Redesigning a minibinder against cytochrome c

The target is cytochrome c from Myxococcia: MSLGLWLFTIGYSGYYFIFGTTTKNTVDKRVAVVLSSSDREFILDEMRGLLKGLRDIMEGLSKDNMKDISKALSNMGMKAAAHESHTLHRRLPIGFKMMGMGLRKKMDKLSTQLSQKKINRKQLLTELTTSMNTCVSCHSTYKIVTTYNSDKNPQRTKK

The starting binder is: DEEKFLKMFMKFAEAIENGDKEGIEKFLKELDEYIDEYDEDMEYLVYGQLPFLKYLLKNEDDN

Folding the sequences together gives this model.
């Protein structure tokens, strides 16, 4: 009885928390990072790569396959970010860059620790959850716009 | 949609708990399709992972 209430509460709270961050709110307090269309596409492709890494980790968790998880973590590390242009690097806010580099360095560290059997499944899940909080924080702080669509916000265009 | 992604991740959590290998594979294929379509307005693909990971962690503590 109480366990069933907890499961519904957690699921409902998670849904409601996510729902409350929708863009239909009249106030969008995120910092707009203005990039060219090609630089925006590069950042989105980087994000797809990170999402594929997380997907591979989820697959590994479902199979209890620590070697596959370690590989997925390594693929999300600093090596994957080697191709940033100088122009893009200069356009990105320092907080954005530090969170991105910090995440990738942590993925490399976790990959090494897991391959060395220095952490178990519970410790891995704890570190992934902590890392995901950082991902959510960054996505709540920044949004990416192009010079062609600079800052089209319904609140700014209509009253 | 927030509701869509949250439901998708919760179904995955159920599939893991029940040892439903077909359900796990369906989820991974569906997730791959959403990742390939990822754009800035799909931020809930990222956010939905957080309650899922917290759920797995809590189950690890219980076992």
């Amino acid at each position: 009885m109480s366990l069933g209430l907890w499961l519904f509460t957690i699921g409902y709270s998670g849904y409601y928390f996510i729902f409350g961050t929708t863009t239909k709110n009249t106030v969008d307090k995120r910092v707009a990072v203005v990039l060219s269309s090609s630089d925006r596409e590069f950042i989105l492709d980087e994000m797809r790569g990170l999402l594929k890494g997380l997907r591979d980790i989820m697959e590994g968790l479902s199979k209890d396959n620590m070697k596959d998880i370690s590989k997925a973590l390594s693929n999300m590390g600093m090596k994957a970010a080697a191709h940033e242009s100088h122009t893009l690097h200069r356009r990105l806010p320092i907080g954005f860059k530090m969170m991105g580099m910090g995440l990738r360095k942590k993925m490399d560290k976790l990959s090494t620790q897991l391959s060395q059997k220095k952490i178990n499944r519970k410790q891995l899940l704890t570190e992934l959850t902590t890392s995901m909080n950082t991902c959510v924080s960054c996505h709540s702080t920044y949004k990416i716009v192009t010079t062609y669509n600079s800052d089209k916000n319904p609140q700014r265009t209509k009253k | 949609d927030e509701e869509k992604f949250l439901k998708m991740f919760m179904k995955f959590a159920e599939a893991i708990e029940n040892g439903d290998k077909e359900g796990i594979e369906k989820f991974l294929k569906e997730l791959d399709e959403y990742i390939d379509e990822y754009d800035e307005d799909m931020e809930y693909l990222v956010y939905g992972q957080l309650p899922f990971l917290k759920y797995l962690l809590k189950n690890e503590d219980d076992n």

All structures and effects on binding here come from computational prediction, not from laboratory measurement.

The first variant has glutamine in place of the binder's Glu37, isoleucine in place of Val46 and methionine in place of Gln49. The predicted result is essentially unaltered binding. Position 37 makes no steady contact, Ile46 settles against the target's Met132 and His139, and Met49 meets the same nonpolar patch as glutamine did. The starting binder remains the parent sequence, the best so far.

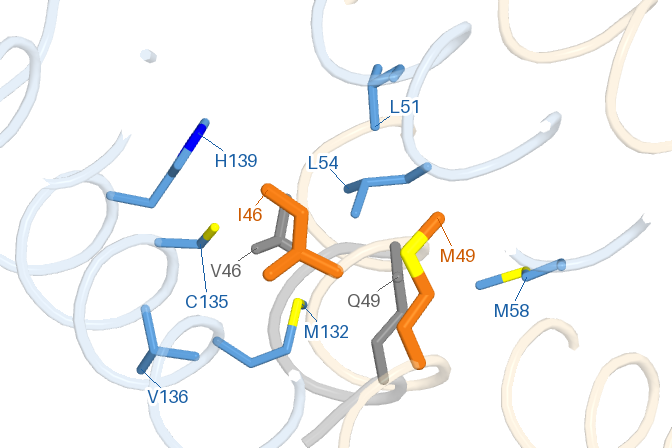
Methionine in place of Gln49 and isoleucine in place of Val46 near the target's Leu54, Met58, Met132 and His139, with old side chains gray, new ones orange and target residues blue. Dashes in these pictures mark polar contacts in a single prediction; only those that persist from model to model count as bonds in the text.

Alanine in place of Tyr38, glutamate in place of Asp39 and aspartate in place of Glu43 render the modelled binder less sticky. Alanine keeps the loop's backbone hydrogen bond to the target's Arg48 but cannot cover Leu44, Met47 and Leu51 as the ring did. Position 39 also loses its salt bridge to the target's Arg40, so either loss could matter.

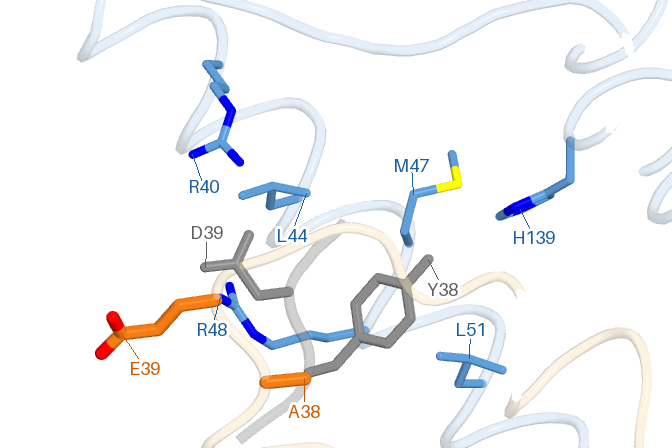
Alanine in place of Tyr38 and glutamate in place of Asp39, near the target's Arg40, Leu44 and Arg48.

Adding threonine in place of Glu2, tryptophan in place of Asp36 and leucine in place of Tyr44 should make binding far weaker. No reliable complex emerges. Only Asp36 had a steady partner, the target's Lys52, whose charge tryptophan cannot balance, though the other swaps might disturb the binder itself.

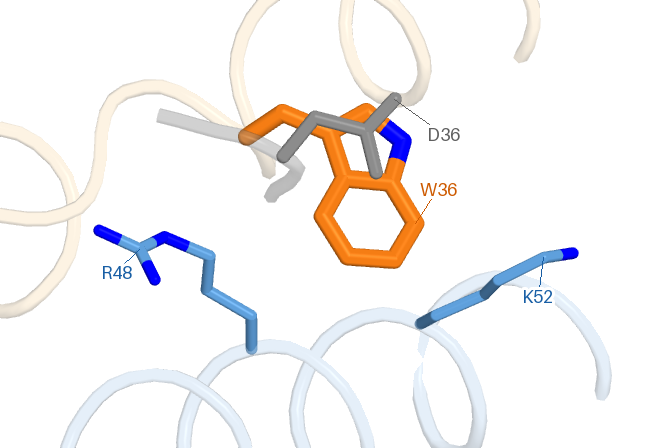
Tryptophan in place of Asp36, near the target's Arg48 and Lys52.

What glutamate in place of Asp39 produces on its own is weaker predicted binding. The longer acid, at the start of the third helix, still pairs with the target's Arg40, so the contacts offer no clear explanation.

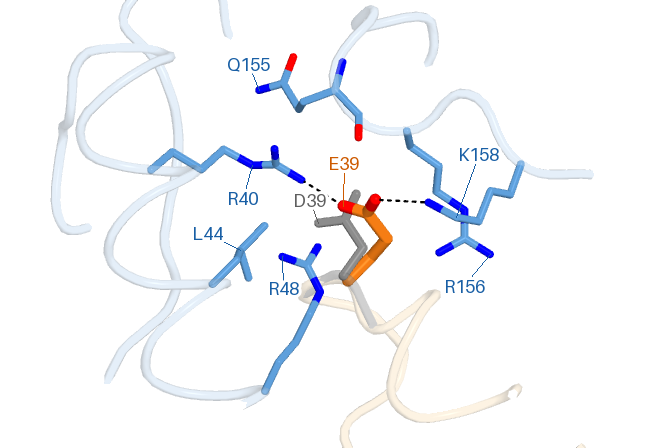
Glutamate in place of Asp39, near the target's Arg40, Leu44 and Arg48.

Aspartate in place of Tyr47 leaves the binder much less sticky in the model. It still touches the target's Val136 and His139 and even hydrogen bonds to the histidine. Presumably a small charged group is a poor substitute for an aromatic ring on this partly nonpolar surface.

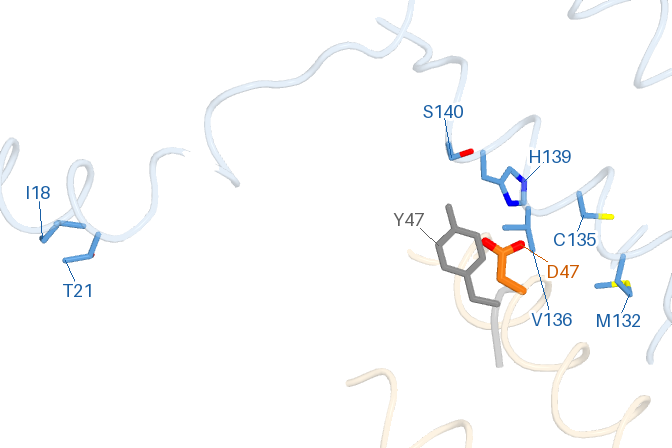
Aspartate in place of Tyr47, near the target's Val136 and His139.

Aspartate in place of Glu43, isoleucine in place of Val46 and phenylalanine in place of Leu53 should tighten binding, by prediction. Asp43 keeps the salt bridge to the target's Arg30 and adds a hydrogen bond to His139, against which Ile46 rests. Phe53 retains the target's Leu128 and Met132 while reaching Met58 and Thr129, plausibly filling that hydrophobic site better. The credit cannot be divided, and all three swaps enter the parent sequence.

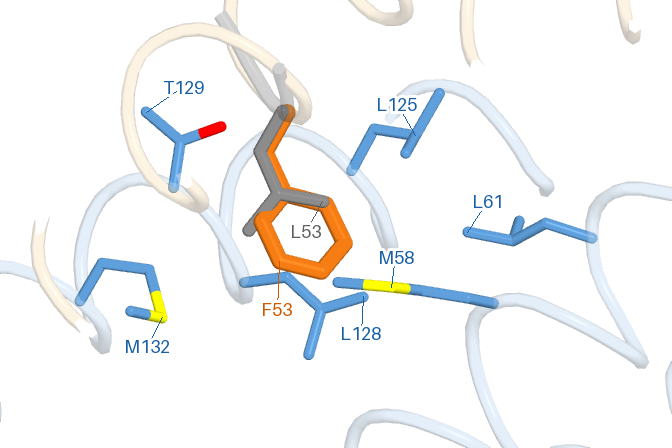
Phenylalanine in place of Leu53, near the target's Met58, Leu128, Thr129 and Met132.

With leucine in place of Glu40, tyrosine in place of Asp43, histidine in place of Leu45 and isoleucine in place of Leu57, the predicted result is far weaker binding. The model cannot dock this variant convincingly. It removes the acids facing the target's Arg40 and Arg30 and alters the leucines lying against its Leu51 and Leu125.

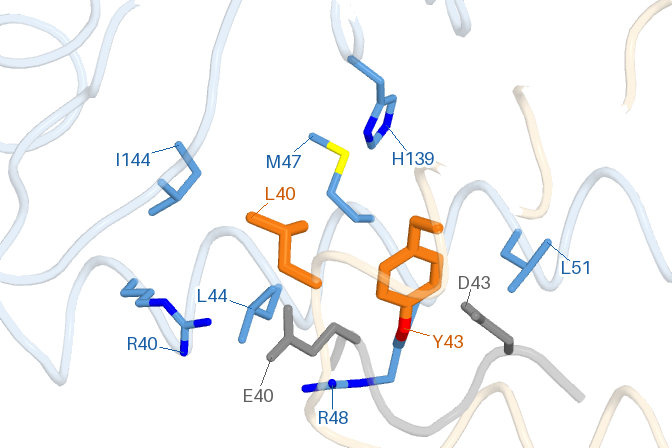
Leucine in place of Glu40 and tyrosine in place of Asp43, near the target's Arg40 and His139.

Glutamine in place of Glu37, glutamate in place of Asp39, lysine in place of Tyr47 and tyrosine in place of Phe52 make the modelled binder far less sticky. Again the placement is uncertain. Losing the ring at 47 is a reasonable suspect, given the aspartate result, but a new hydroxyl near the target's Met58 could also cost something.

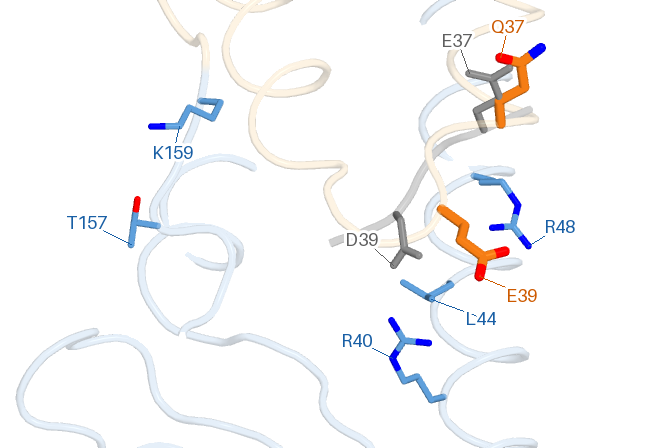
Glutamate in place of Asp39 and glutamine in place of Glu37, with the target's Arg40 and Arg48.

Leucine in place of Met10, lysine in place of Tyr38, phenylalanine in place of Met42 and leucine in place of Phe53 are expected to weaken binding greatly. Position 10 is off the interface. Phe42 takes over the target's Met47, Arg48 and Leu51 from the lost tyrosine, but the binder's Leu53 falls short of Met58 and Thr129, and its Asp39 lets go of Arg40.

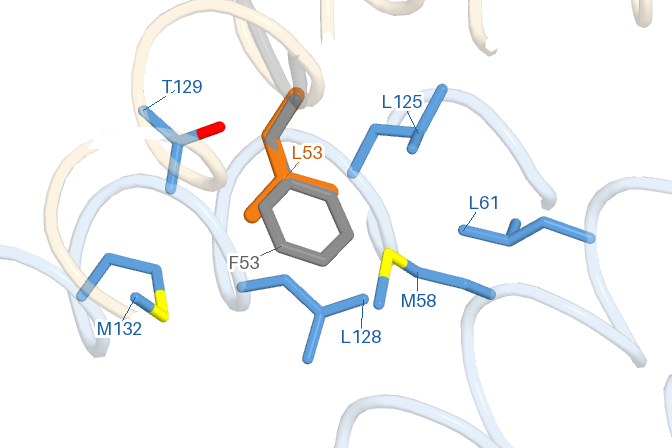
Leucine in place of Phe53, near the target's Met58, Leu128 and Met132.

What glutamate in place of Asp39 produces in the present parent sequence is tighter predicted binding. The salt bridge to the target's Arg40 persists and nothing new forms, so the contacts do not explain the gain. This swap hurt the starting binder, which suggests that background matters. Glu39 is carried forward.

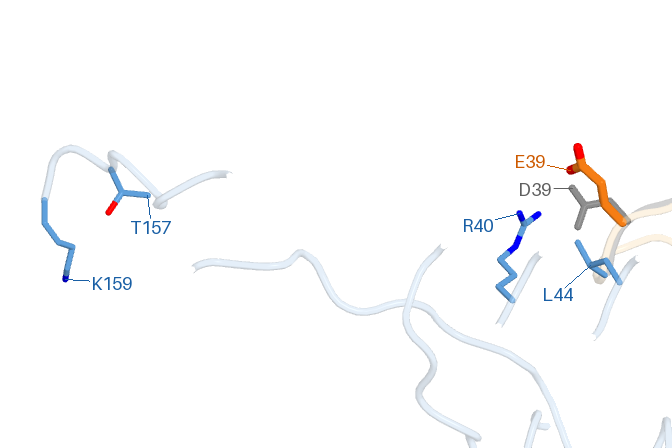
Glutamate in place of Asp39, near the target's Arg40 and Leu44.

Glutamine in place of Leu50 renders the binder much less sticky in the model. It stays against the target's Met132 and hydrogen bonds to Asn133 and the Thr129 backbone, while the binder's Tyr47 loses its bond to the His139 backbone. In this setting, the new bonds may not repay the loss of a nonpolar side chain.

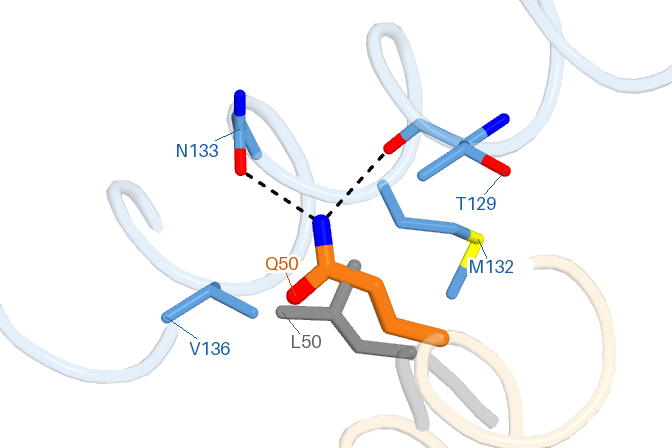
Glutamine in place of Leu50, near the target's Thr129, Met132 and Asn133.

Adding methionine in place of Phe12, glutamine in place of Ile35, glutamine in place of Glu39 and isoleucine in place of Phe52 should weaken binding severely, and the model finds no dependable arrangement. Both rings had rested on the target's Met58, Ile35 on its Leu51 and nearby basic side chains, and Glu39 had paired with Arg40. Several supports change at once.

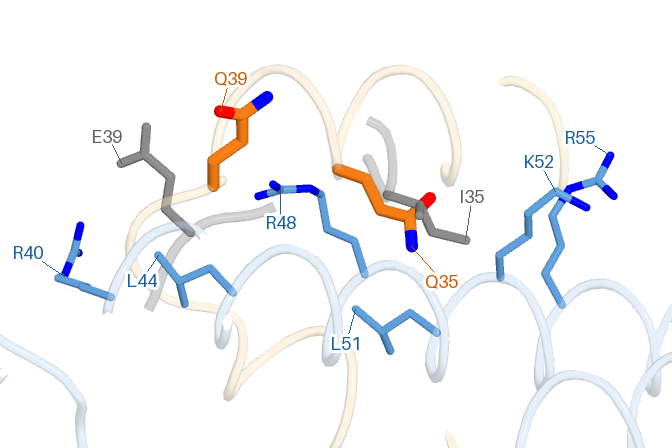
Glutamine in place of both Ile35 and Glu39, near the target's Arg40, Arg48, Leu51 and Arg55.

Valine in place of Phe27, serine in place of Asp32 and glutamate in place of Asp36, all in the second helix, produce far weaker predicted binding. Valine no longer reaches the target's Met58, and serine offers Arg55 only a hydrogen bond where there was a salt bridge. The binder's Phe53 also slips off Met58.

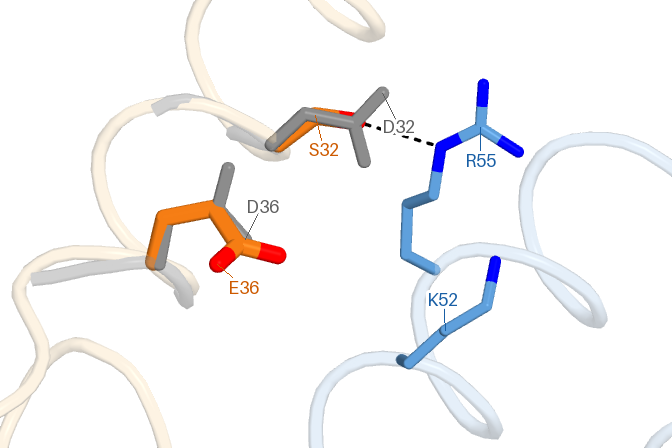
Serine in place of Asp32 and glutamate in place of Asp36, near the target's Lys52 and Arg55.

Glutamate in place of Asp36 alone leaves the modelled binder about as sticky as before. Either acid merely grazes the target's Arg48, and the swap is not kept. The previous loss therefore probably arose at position 27, 32 or both.

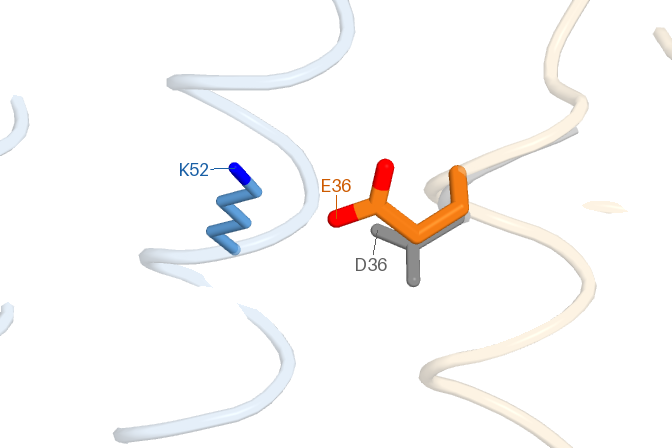
Glutamate in place of Asp36, near the target's Lys52.

Arginine in place of Glu39, aspartate in place of Glu40, tyrosine in place of Phe53 and valine in place of Leu56 are expected to make binding far weaker. The last three keep their partners. Arg39 pairs with the target's Glu41 and Asp45 but sits near its like-charged Arg48, and the binder's Tyr38 loses much of its grip. Repulsion may contribute, as may burying the Tyr53 hydroxyl.

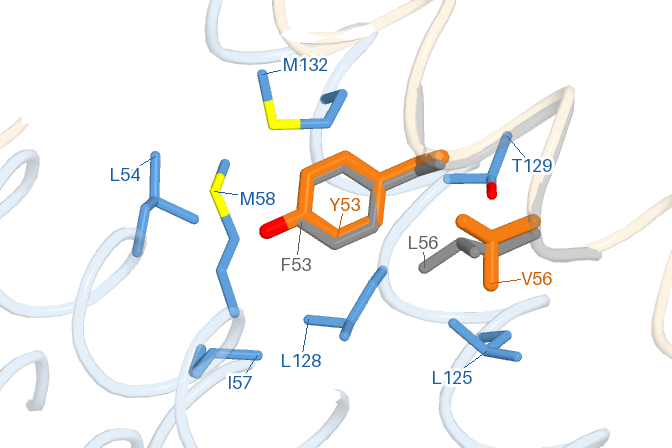
Tyrosine in place of Phe53 and valine in place of Leu56, near the target's Met58, Leu125 and Leu128.

Phenylalanine in place of Met42, methionine in place of Gln49, glutamine in place of Leu50 and asparagine in place of Asp61 produce tighter predicted binding. Position 42, previously unengaged, now covers the target's Met47, Arg48 and Leu51, and Met49 spans its Leu51, Leu54 and Met58. Gln50 hydrogen bonds to the target's Asn133, while Asn61 trades a salt bridge with Lys122 for a hydrogen bond. Better hydrophobic packing may explain the gain, but Gln50 hurt alone, and Phe42 and Met49 each appeared in unimproved variants. The whole combination becomes the parent sequence.

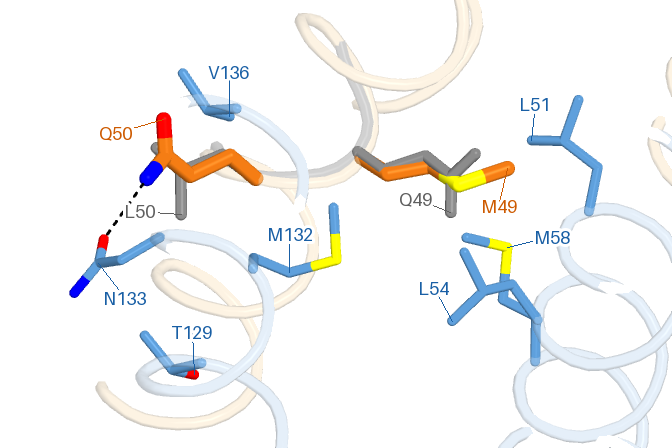
Methionine in place of Gln49 and glutamine in place of Leu50, near the target's Leu51, Met58, Met132 and Asn133.

Glutamate in place of Lys4, aspartate in place of Glu39 and glutamate in place of Asp43 make the binder far less sticky in the model. Position 4 has no steady contact. Glu39 had shifted to the target's Arg48 and Leu44, whereas aspartate returns to Arg40. Glu43 keeps the target's Arg30 but loses the bond to His139, so the length of these acids seems to matter.

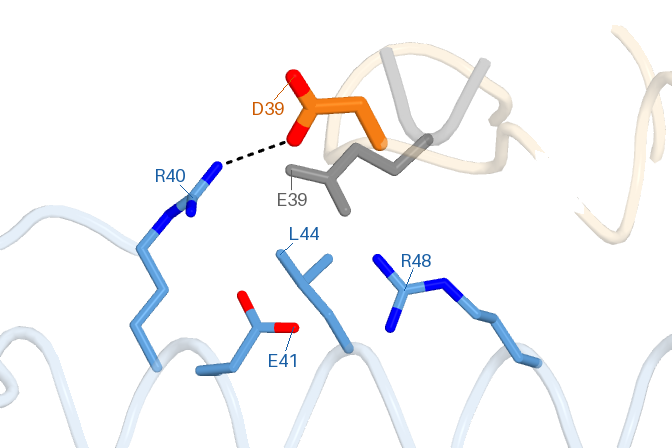
Aspartate in place of Glu39, near the target's Arg40, Leu44 and Arg48.

Adding leucine in place of Met49, glutamate in place of Gln50 and aspartate in place of Glu60 should greatly weaken modelled binding. Leucine gains the target's Met132 but abandons Leu51 and Leu54. Glu50 loses the bond to Asn133 and sets a charge against Met132, which is probably costly. Asp60 keeps its salt bridge to the target's Arg121 with less packing.

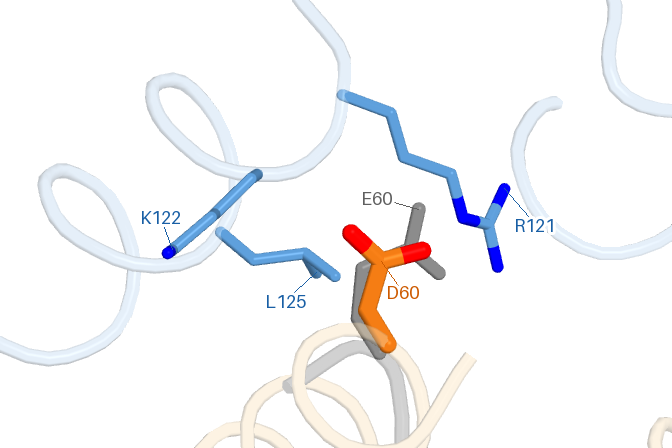
Aspartate in place of Glu60, near the target's Arg121, Lys122 and Leu125.

Tryptophan in place of Leu28, phenylalanine in place of Tyr38, asparagine in place of Phe53 and arginine in place of Lys54 produce far weaker predicted binding, with no trustworthy complex. Small, polar asparagine seems ill suited to the site formed by the target's Met58, Leu61, Leu128 and Met132, though tryptophan might also crowd its Arg55 and Glu59.

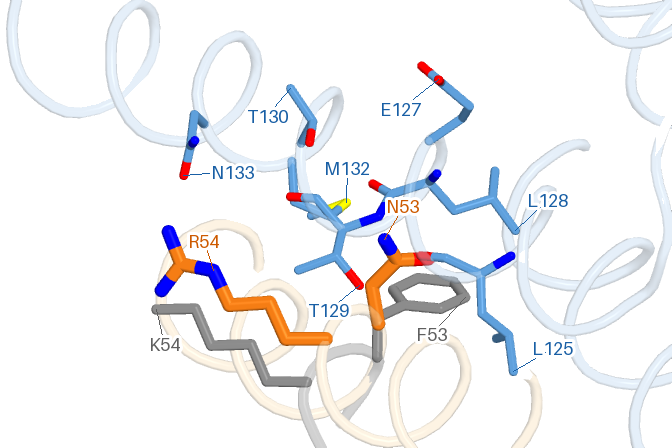
Asparagine in place of Phe53 and arginine in place of Lys54, laid onto the earlier design's pose near the target's Leu128, Thr129 and Met132.

The best design carries Glu39, Phe42, Asp43, Ile46, Met49, Gln50, Phe53 and Asn61. It has a confidently modelled interface and is predicted to bind far better than the starting binder: DEEKFLKMFMKFAEAIENGDKEGIEKFLKELDEYIDEYEEDFDYLIYGMQPFFKYLLKNENDN

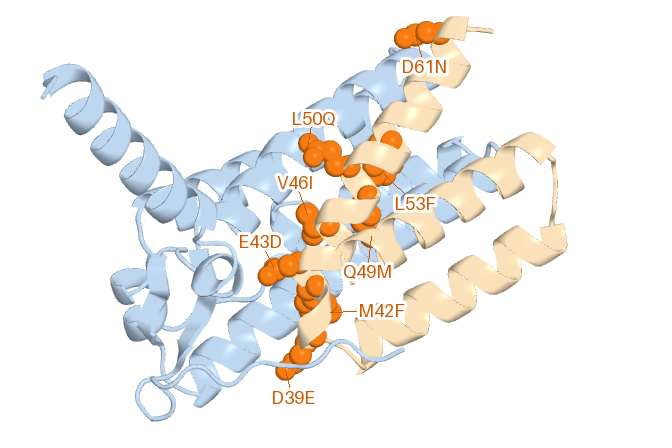
The final complex, with the target pale blue, the binder pale orange and side chains that differ from the start as orange spheres.

The predictions favor a binder that covers the target's hydrophobic surface around Leu51, Met58, Leu128 and Met132. The third helix does most of this, with phenylalanine at 42 and 53, isoleucine at 46, methionine at 49 and tyrosine at 47 against the target's Val136 and His139. The binder's Phe12, Ile35 and Phe52 add to the cover, and its Leu56 and Leu57 lie on the target's Leu125. Around the rim, the favored design sets acids against the target's basic residues: Asp32 to Arg55, Glu39 to Arg48, Asp43 to Arg30 and Glu60 to Arg121.

The predictions discourage replacing the ring at 47 with a charge and, less certainly because the swaps came in groups, shrinking Phe53, removing the acid at 32 or putting a base at 39. Glutamate at 39 and glutamine at 50 are favored only in some backgrounds, and extra hydrogen bonds alone do not ensure tighter predicted binding.